# Mutations in a minibinder against a Bacillales competence protein

Target, a competence protein from Bacillales (possibly one domain of it): MGLEKEIHFLISSHSSIAVTPHFDGEHSSIIYTNLGSLKSKGTTDEIIRQYCLNFGASLEGRQMASRKLLSITKTPPILISERLGIVGMELPTYNTLGKTWVFDLSFTIEECGAYSLLIFNNGVTIKVALKEAAVRYRREKALHLLYTKVPLHDLNLINFKLHSDKYFTY

Starting binder, 66 residues: MRKLTEAEREELAMPSAEEFLRDLQERNGRDPDAPPTPEEEAAVEQVYGLMMAALAAGGSLEYDPN

Folding the sequences together gives this model.
């Protein structure tokens, strides 16, 4: 299996999708997953910071590490868990206060003038205030971080195409 | 971070990790009584980690399984 195919395989199998602003009078955010969605009174910033801390380091510490590793300065992706293959990429939300954090990197991108539409495999869509090229650049950096830090034989890479007991038949 | 009691979890109508695992297995067309694979456990752990972070940040959650 070539490297490009392994990277595509990795990005197509996350169960966690994204956390994005959602203001409805009671809530400040919505979390999308392949097992359903959750509305929270916490902001996306509060949730990502707590998520980072629960996995053992601050958001800021992870951003600093990513900037050095990737030689970039603005809006670096973050590695949340090497073991679970969790990276997050930060995107500006269209026409709403706050930022979106995306964990499932397998989305399709459709540029719609003032925003790009991210389309996830389960039908979830999110509008982000970036052109398609900028979204692709941030995804490339998130994939670079993931590939550099997470072994390709990790749990999340190995099981994405399996429907039976046909493990490790390459 | 404040731990959820069983009563609080039931009031929020949130499934347990075991219920999430069964749901994942059913969505993937697997026998829900089969032992979980490491991949299934990791997938549930990803979702539960976000759920717990969101609960800690906001104090309450509204879950929609659809």
């Amino acid at each position: 299996m070539g490297l490009e195919k392994e990277i595509h395989f990795l990005i197509s199998s996350h169960s966690s999708i994204a956390v994005t602003p959602h203001f409805d009078g009671e809530h400040s955010s919505i979390i999308y997953t392949n097992l359903g969605s959750l509305k929270s009174k916490g902001t996306t910033d509060e949730i990502i910071r707590q998520y980072c801390l629960n996995f053992g380091a601050s958001l800021e510490g992870r951003q600093m590490a990513s900037r050095k590793l990737l030689s970039i300065t603005k809006t670096p992706p973050i590695l949340i868990s090497e073991r679970l293959g969790i990276v997050g990429m930060e995107l500006p939300t269209y026409n709403t206060l706050g930022k979106t954090w995306v964990f499932d990197l397998s989305f399709t991108i459709e540029e719609c003038g003032a925003y790009s539409l991210l389309i996830f495999n389960n039908g979830v869509t999110i509008k982000v205030a970036l052109k398609e090229a900028a979204v692709r650049y941030r995804r490339e950096k998130a994939l670079h971080l993931l590939y550099t830090k997470v072994p390709l034989h990790d749990l999340n890479l190995i099981n994405f195409k399996l429907h039976s007991d046909k493990y490790f038949t390459y | 971070m404040r731990k959820l009691t069983e009563a609080e979890r039931e009031e929020l109508a949130m499934p347990s990790a075991e219920e999430f695992l069964r749901d994942l297995q059913e969505r993937n067309g697997r026998d829900p009584d089969a032992p979980p694979t490491p991949e299934e456990e990791a997938a549930v752990e990803q979702v539960y980690g976000l759920m717990m972070a969101a609960l800690a940040a906001g104090g309450s959650l509204e879950y929609d399984p659809n």

The site combined hydrophobic target residues, including Ile31, Leu35, Leu38, Tyr51 and Phe103, with a polar loop around Ser15. The binder's first helix lay against target Leu35, its second crossed the hydrophobic surface, and a short strand paired with target Ser37 and Lys39. All structures and outcomes here were computed, and none was measured in an experiment.

## Q25K + Q46E

This mutant was predicted to be severely damaging relative to the starting design, and could not be placed reliably on the target. Binder Gln25 had no lasting contact, but Gln46 hydrogen-bonded to the backbone of target Ser15 and Leu84. Glutamate lacks glutamine's donor group and would bring a charge near backbone oxygens, making Q46E the likelier cause.

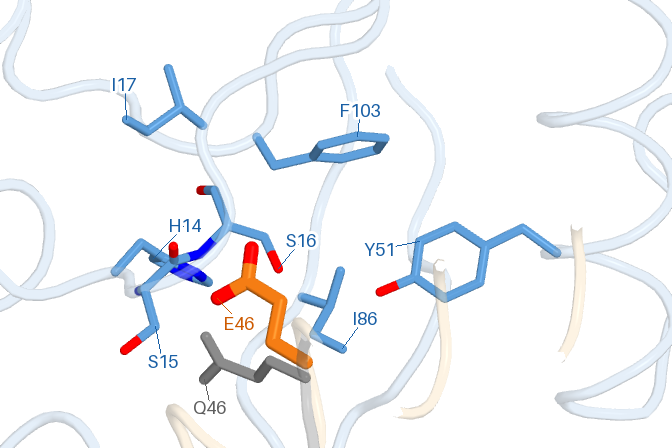
Q46E overlaid on the starting pose near target Ser15, Ser16 and Ile86, with the old side chain gray, the new one orange and target residues blue. These views use one predicted model apiece and draw its polar contacts as dashes; the text follows the consensus of the predictions, so the two can differ.

## E26R + Q46E

The prediction was again severely damaging, with no dependable binding mode. Binder Glu26 had no stable contact to lose, so suspicion fell on the recurring Q46E.

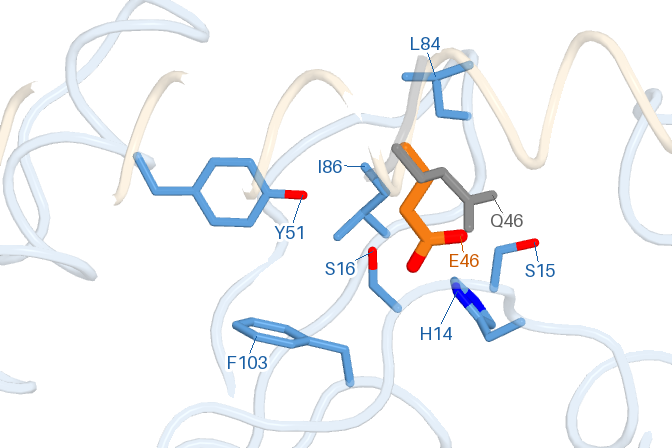
Q46E on the starting pose, with target Ser15, Leu84 and Ile86.

## E41R + Q46E

Heavy damage was predicted here too, and the complex was ill defined. Binder Glu41 did not engage the target. Three different partners had accompanied Q46E with the same result, suggesting that this polar site needed a neutral hydrogen-bond donor.

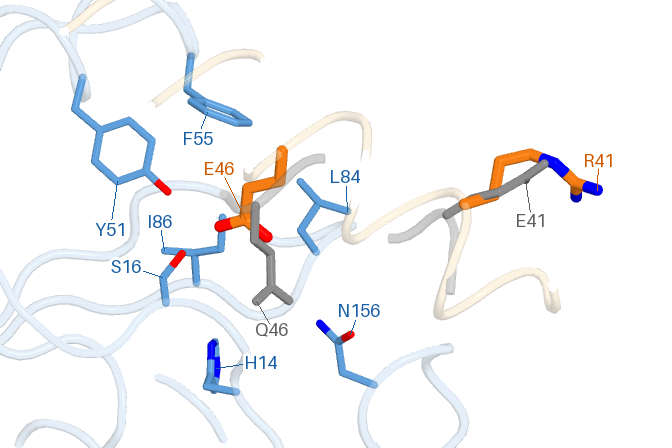
Q46E and E41R on the starting pose, with target His14, Leu84 and Asn156.

## R27Q + L50S

These mutations were predicted to be highly damaging and left the binder's position uncertain. Binder Arg27 had hydrogen-bonded to the backbone of target Asn34, while Leu50 nestled against target Ile31, Tyr51 and Phe103. A small, polar serine would leave that hydrophobic patch poorly filled, though the shorter glutamine might also have contributed.

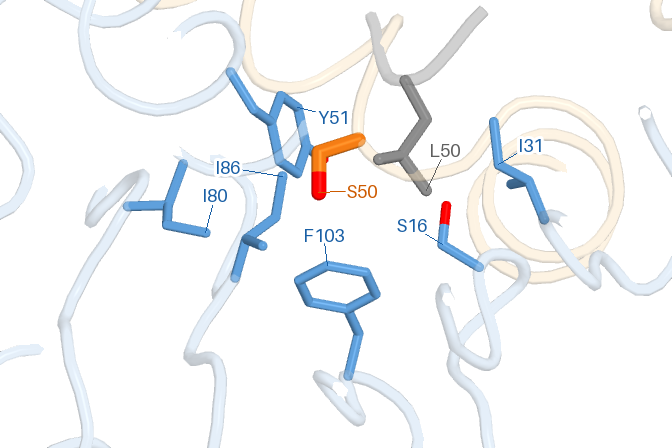
L50S on the starting pose, among target Ile31, Tyr51 and Phe103.

## D23E + V47T

Although conservative, this pair was predicted to be severely damaging, and no credible complex emerged. Binder Asp23 had rested on target Leu35, and Val47 on target Ser15, Thr33 and Leu35. Threonine preserves valine's shape but swaps a methyl for a hydroxyl, which may have been costly to bury. Its effect could not be separated from that of the longer acid.

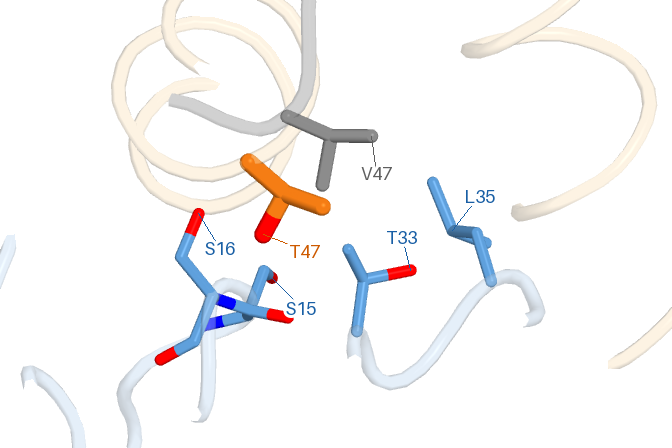
V47T on the starting pose, near target Ser15, Thr33 and Leu35.

## A43V + G49N

The mutant was predicted to be strongly damaging, without a settled orientation. Binder Ala43 had only grazed target Ser15, as Gly49 had target Tyr51 and Asn54. Larger side chains may have crowded the interface, and both replacements also suit a helix less well than alanine does.

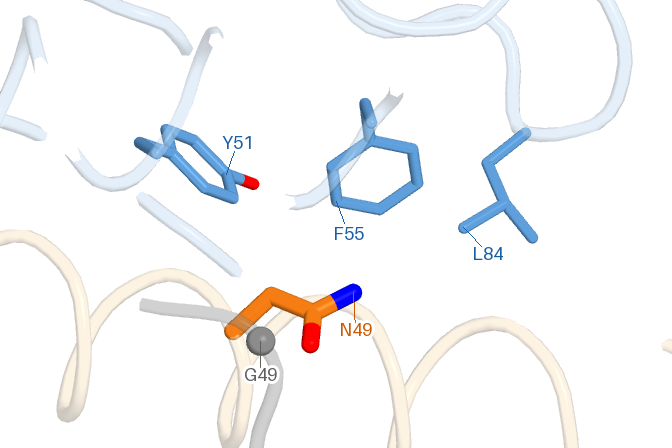
G49N on the starting pose, beside target Tyr51, Phe55 and Leu84.

## R27Y + L61F

Two new aromatic rings were predicted to be very damaging, leaving the docking unresolved. Binder Arg27 had met target Asn34 and Leu35, and Leu61 had lain against target Leu38 and Ser40. Either rigid ring may have fitted poorly where a more flexible chain had been.

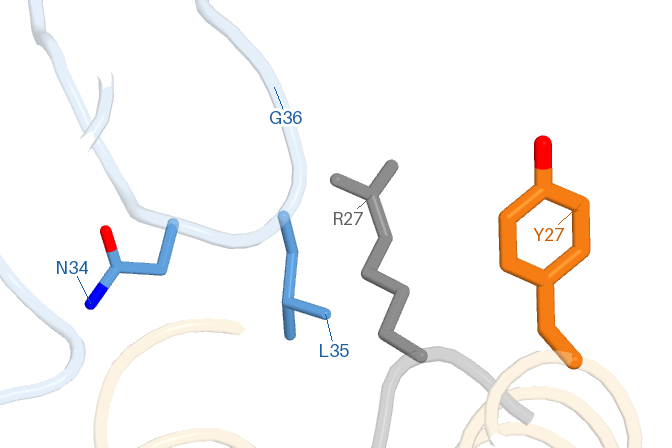
R27Y on the starting pose, near target Asn34, Leu35 and Gly36.

## S16Q + D23R

This pair was predicted to be strongly advantageous and became the best design so far. Binder residue 16 stayed clear of the target, and Arg23 merely brushed target Leu35, against which Asp23 had packed. Elsewhere, binder Phe20 gained contact with target Ser15, and the Ala43 backbone formed a hydrogen bond to the same serine. Binder Arg27 lost its bond to target Asn34, and Leu61 its contact with target Ser40.

Both new residues favor helices more than those they replaced, and an acid was removed from beside a hydrophobic side chain. These effects may have helped seat the binder, but neither mutation could be credited alone.

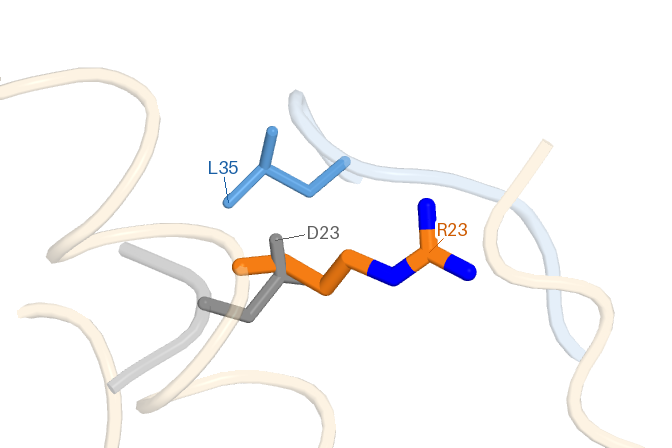
D23R beside target Leu35.

## L24Y + A56I

Against the new best design, these mutations were predicted to be severely damaging, and the binder found no reliable placement. Binder Leu24 had packed against target Leu35, and Ala56 against target Gln50. Added bulk at either contact could have pushed the surfaces apart.

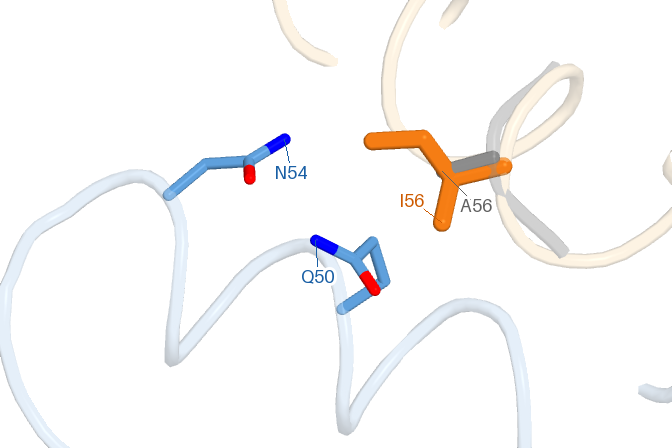
A56I on the earlier pose, next to target Gln50 and Asn54.

## R27N + A54H

The predicted effect was highly damaging, with no well-defined complex. Binder Arg27 had leaned on target Leu35, which a short asparagine would cover less well. Binder Ala54 sat close enough for its backbone to hydrogen-bond to target Ser40, probably leaving little room for a histidine ring.

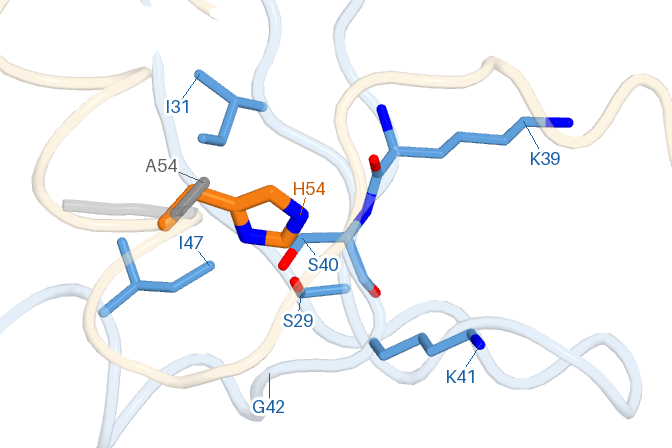
A54H on the earlier pose, among target Ile31, Ser40 and Ile47.

## L24F + A43L

This mutant was predicted to be damaging, though not drastically. Binder Phe24 still packed against target Leu35. Leu43 kept the backbone hydrogen bond to target Ser15 and added packing against it, while binder Arg27 regained its bond to target Asn34. These contacts did not explain the decline, and they showed that a busier interface need not be predicted to bind better.

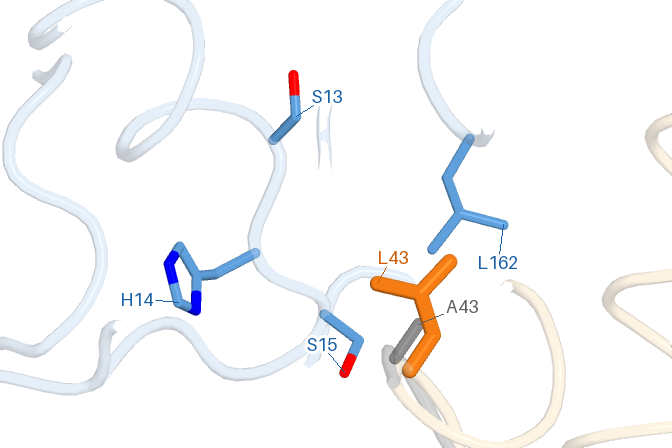
A43L near target Ser13, His14 and Ser15.

## F20Y + L61F

Severe damage was predicted, and the binding geometry became uncertain. Binder Phe20 had touched target Ser15 and Leu35, where an added hydroxyl might have lacked room or a partner. Binder Leu61 had packed against target Leu38. Both mutants carrying L61F had fared badly, which cast doubt on the ring without isolating its effect.

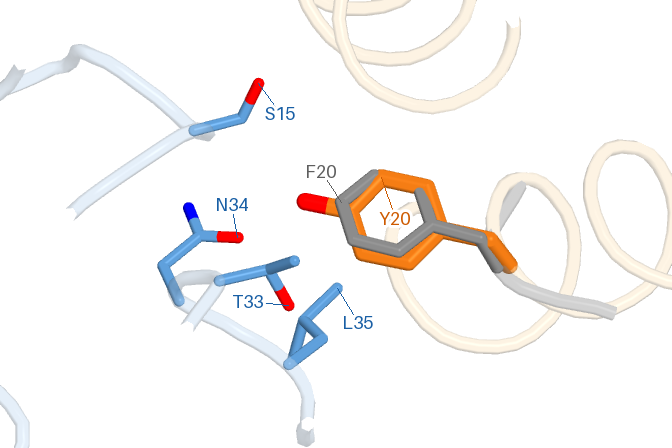
F20Y on the earlier pose, near target Ser15, Thr33 and Leu35.

## E39D + E62F

The combination was predicted to be heavily damaging and gave no trustworthy arrangement. Binder Glu39 had no lasting contact, whereas Glu62 hydrogen-bonded to target His27 and paired its backbone with target Lys39. Phenylalanine cannot make that side-chain bond, so E62F was the more plausible cause.

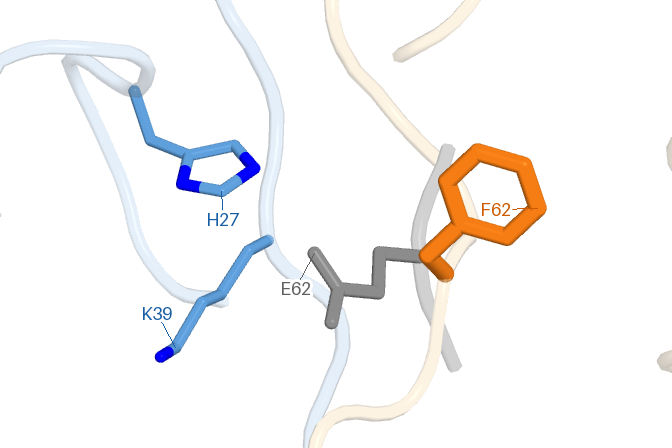
E62F on the earlier pose, beside target His27 and Lys39.

## Q25K + E41R

These mutations were predicted to be advantageous and were carried forward with S16Q + D23R as the best design so far. Neither binder position made a stable target contact before or after, so any benefit was presumably indirect, perhaps through more positive charge or helix stability. Each had previously appeared alongside Q46E, and this result strengthened the inference that the glutamate had done the harm.

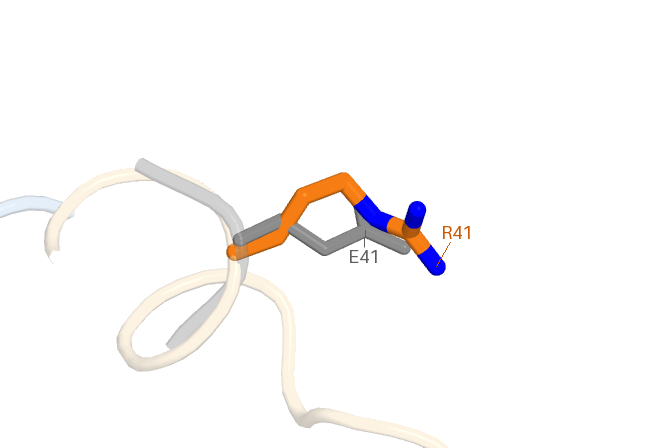
E41R, with no target residue near enough to be drawn.

## A43E + A56E

Two added acids were predicted to be severely damaging, with no convincing bound structure. The backbone of binder Ala43 had bonded to target Ser15, and Ala56 had packed against target Gln50. Glutamate brought both bulk and charge to these close contacts. Every mutant enlarging either alanine had fared worse, consistent with limited space.

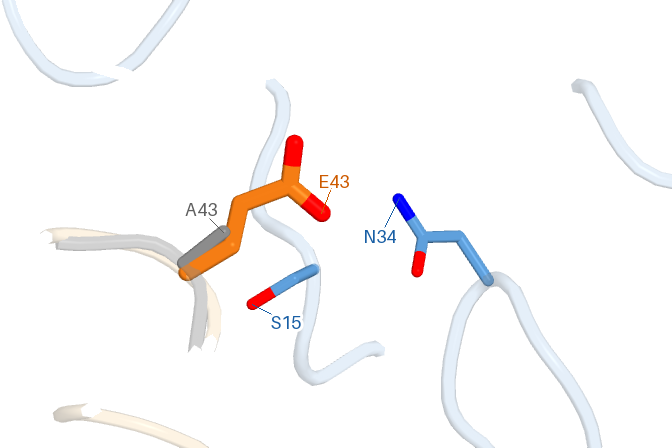
A43E on the earlier pose, near target Ser15 and Asn34.

## Q46F + L61P

This pair was predicted to be strongly damaging, and the binder could not be positioned with confidence. Binder Gln46 had by then been hydrogen-bonding to target His14 and Ser15 and packing against target His14 and Ile86. Phenylalanine, like glutamate, lacks its donor group. Proline might also have distorted the binder loop that held Leu61 against target Leu38.

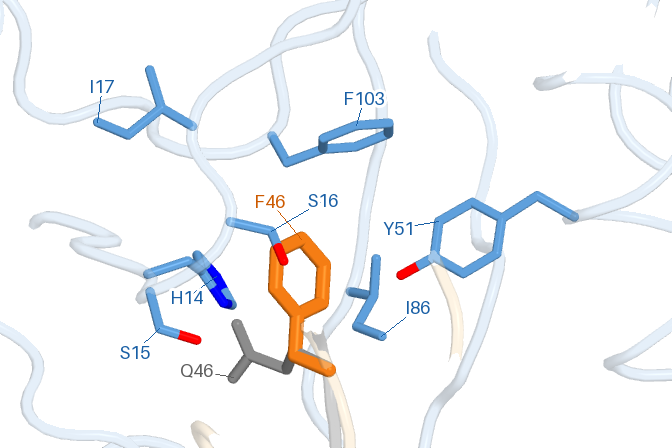
Q46F on the earlier pose, among target His14, Ser15 and Ile86.

## The final design

The best design overall carried S16Q + D23R + Q25K + E41R. Its modelled interface was confident, and it was predicted to be strongly advantageous relative to the start.

Final sequence: MRKLTEAEREELAMPQAEEFLRRLKERNGRDPDAPPTPEERAAVEQVYGLMMAALAAGGSLEYDPN

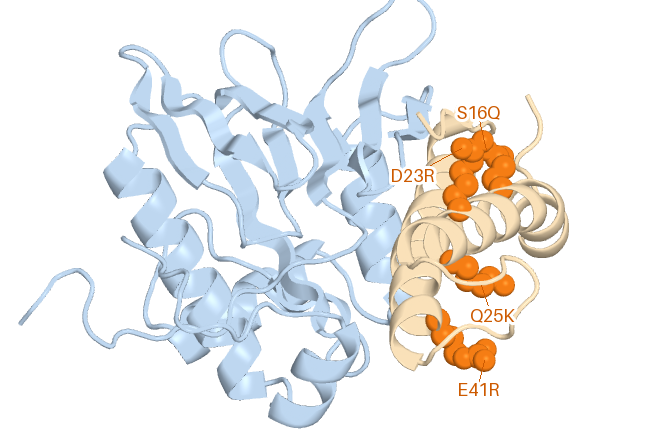
The final complex, with the target pale blue, the binder pale orange and the changed side chains as orange spheres.

## What the target wants

Because mutations came in pairs, preferences at single positions remain inferences. The predictions favor a neutral amide at binder position 46, donating hydrogen bonds to the target loop around Ser15. They favor hydrophobic Val47 against target Ser15 and Thr33, Leu50 against target Ile31, Tyr51 and Phe103, and Leu61 against target Leu38. Binder Phe20, Leu24 and the long chain of Arg27 should cover target Leu35, while positions 43, 49, 54 and 56 are best kept small.

At the edges, the modelled interface relies on binder Glu62 bonding to target His27, backbone pairing with target Ser37 and Lys39, and an untested salt bridge between binder Glu45 and target Arg83.

The predictions disfavor an acid or ring at binder position 46, polar replacements in the hydrophobic center, and extra bulk at close contacts. They favor preserving that center and using helix-compatible, often basic residues at peripheral positions, as with Gln16, Arg23, Lys25 and Arg41.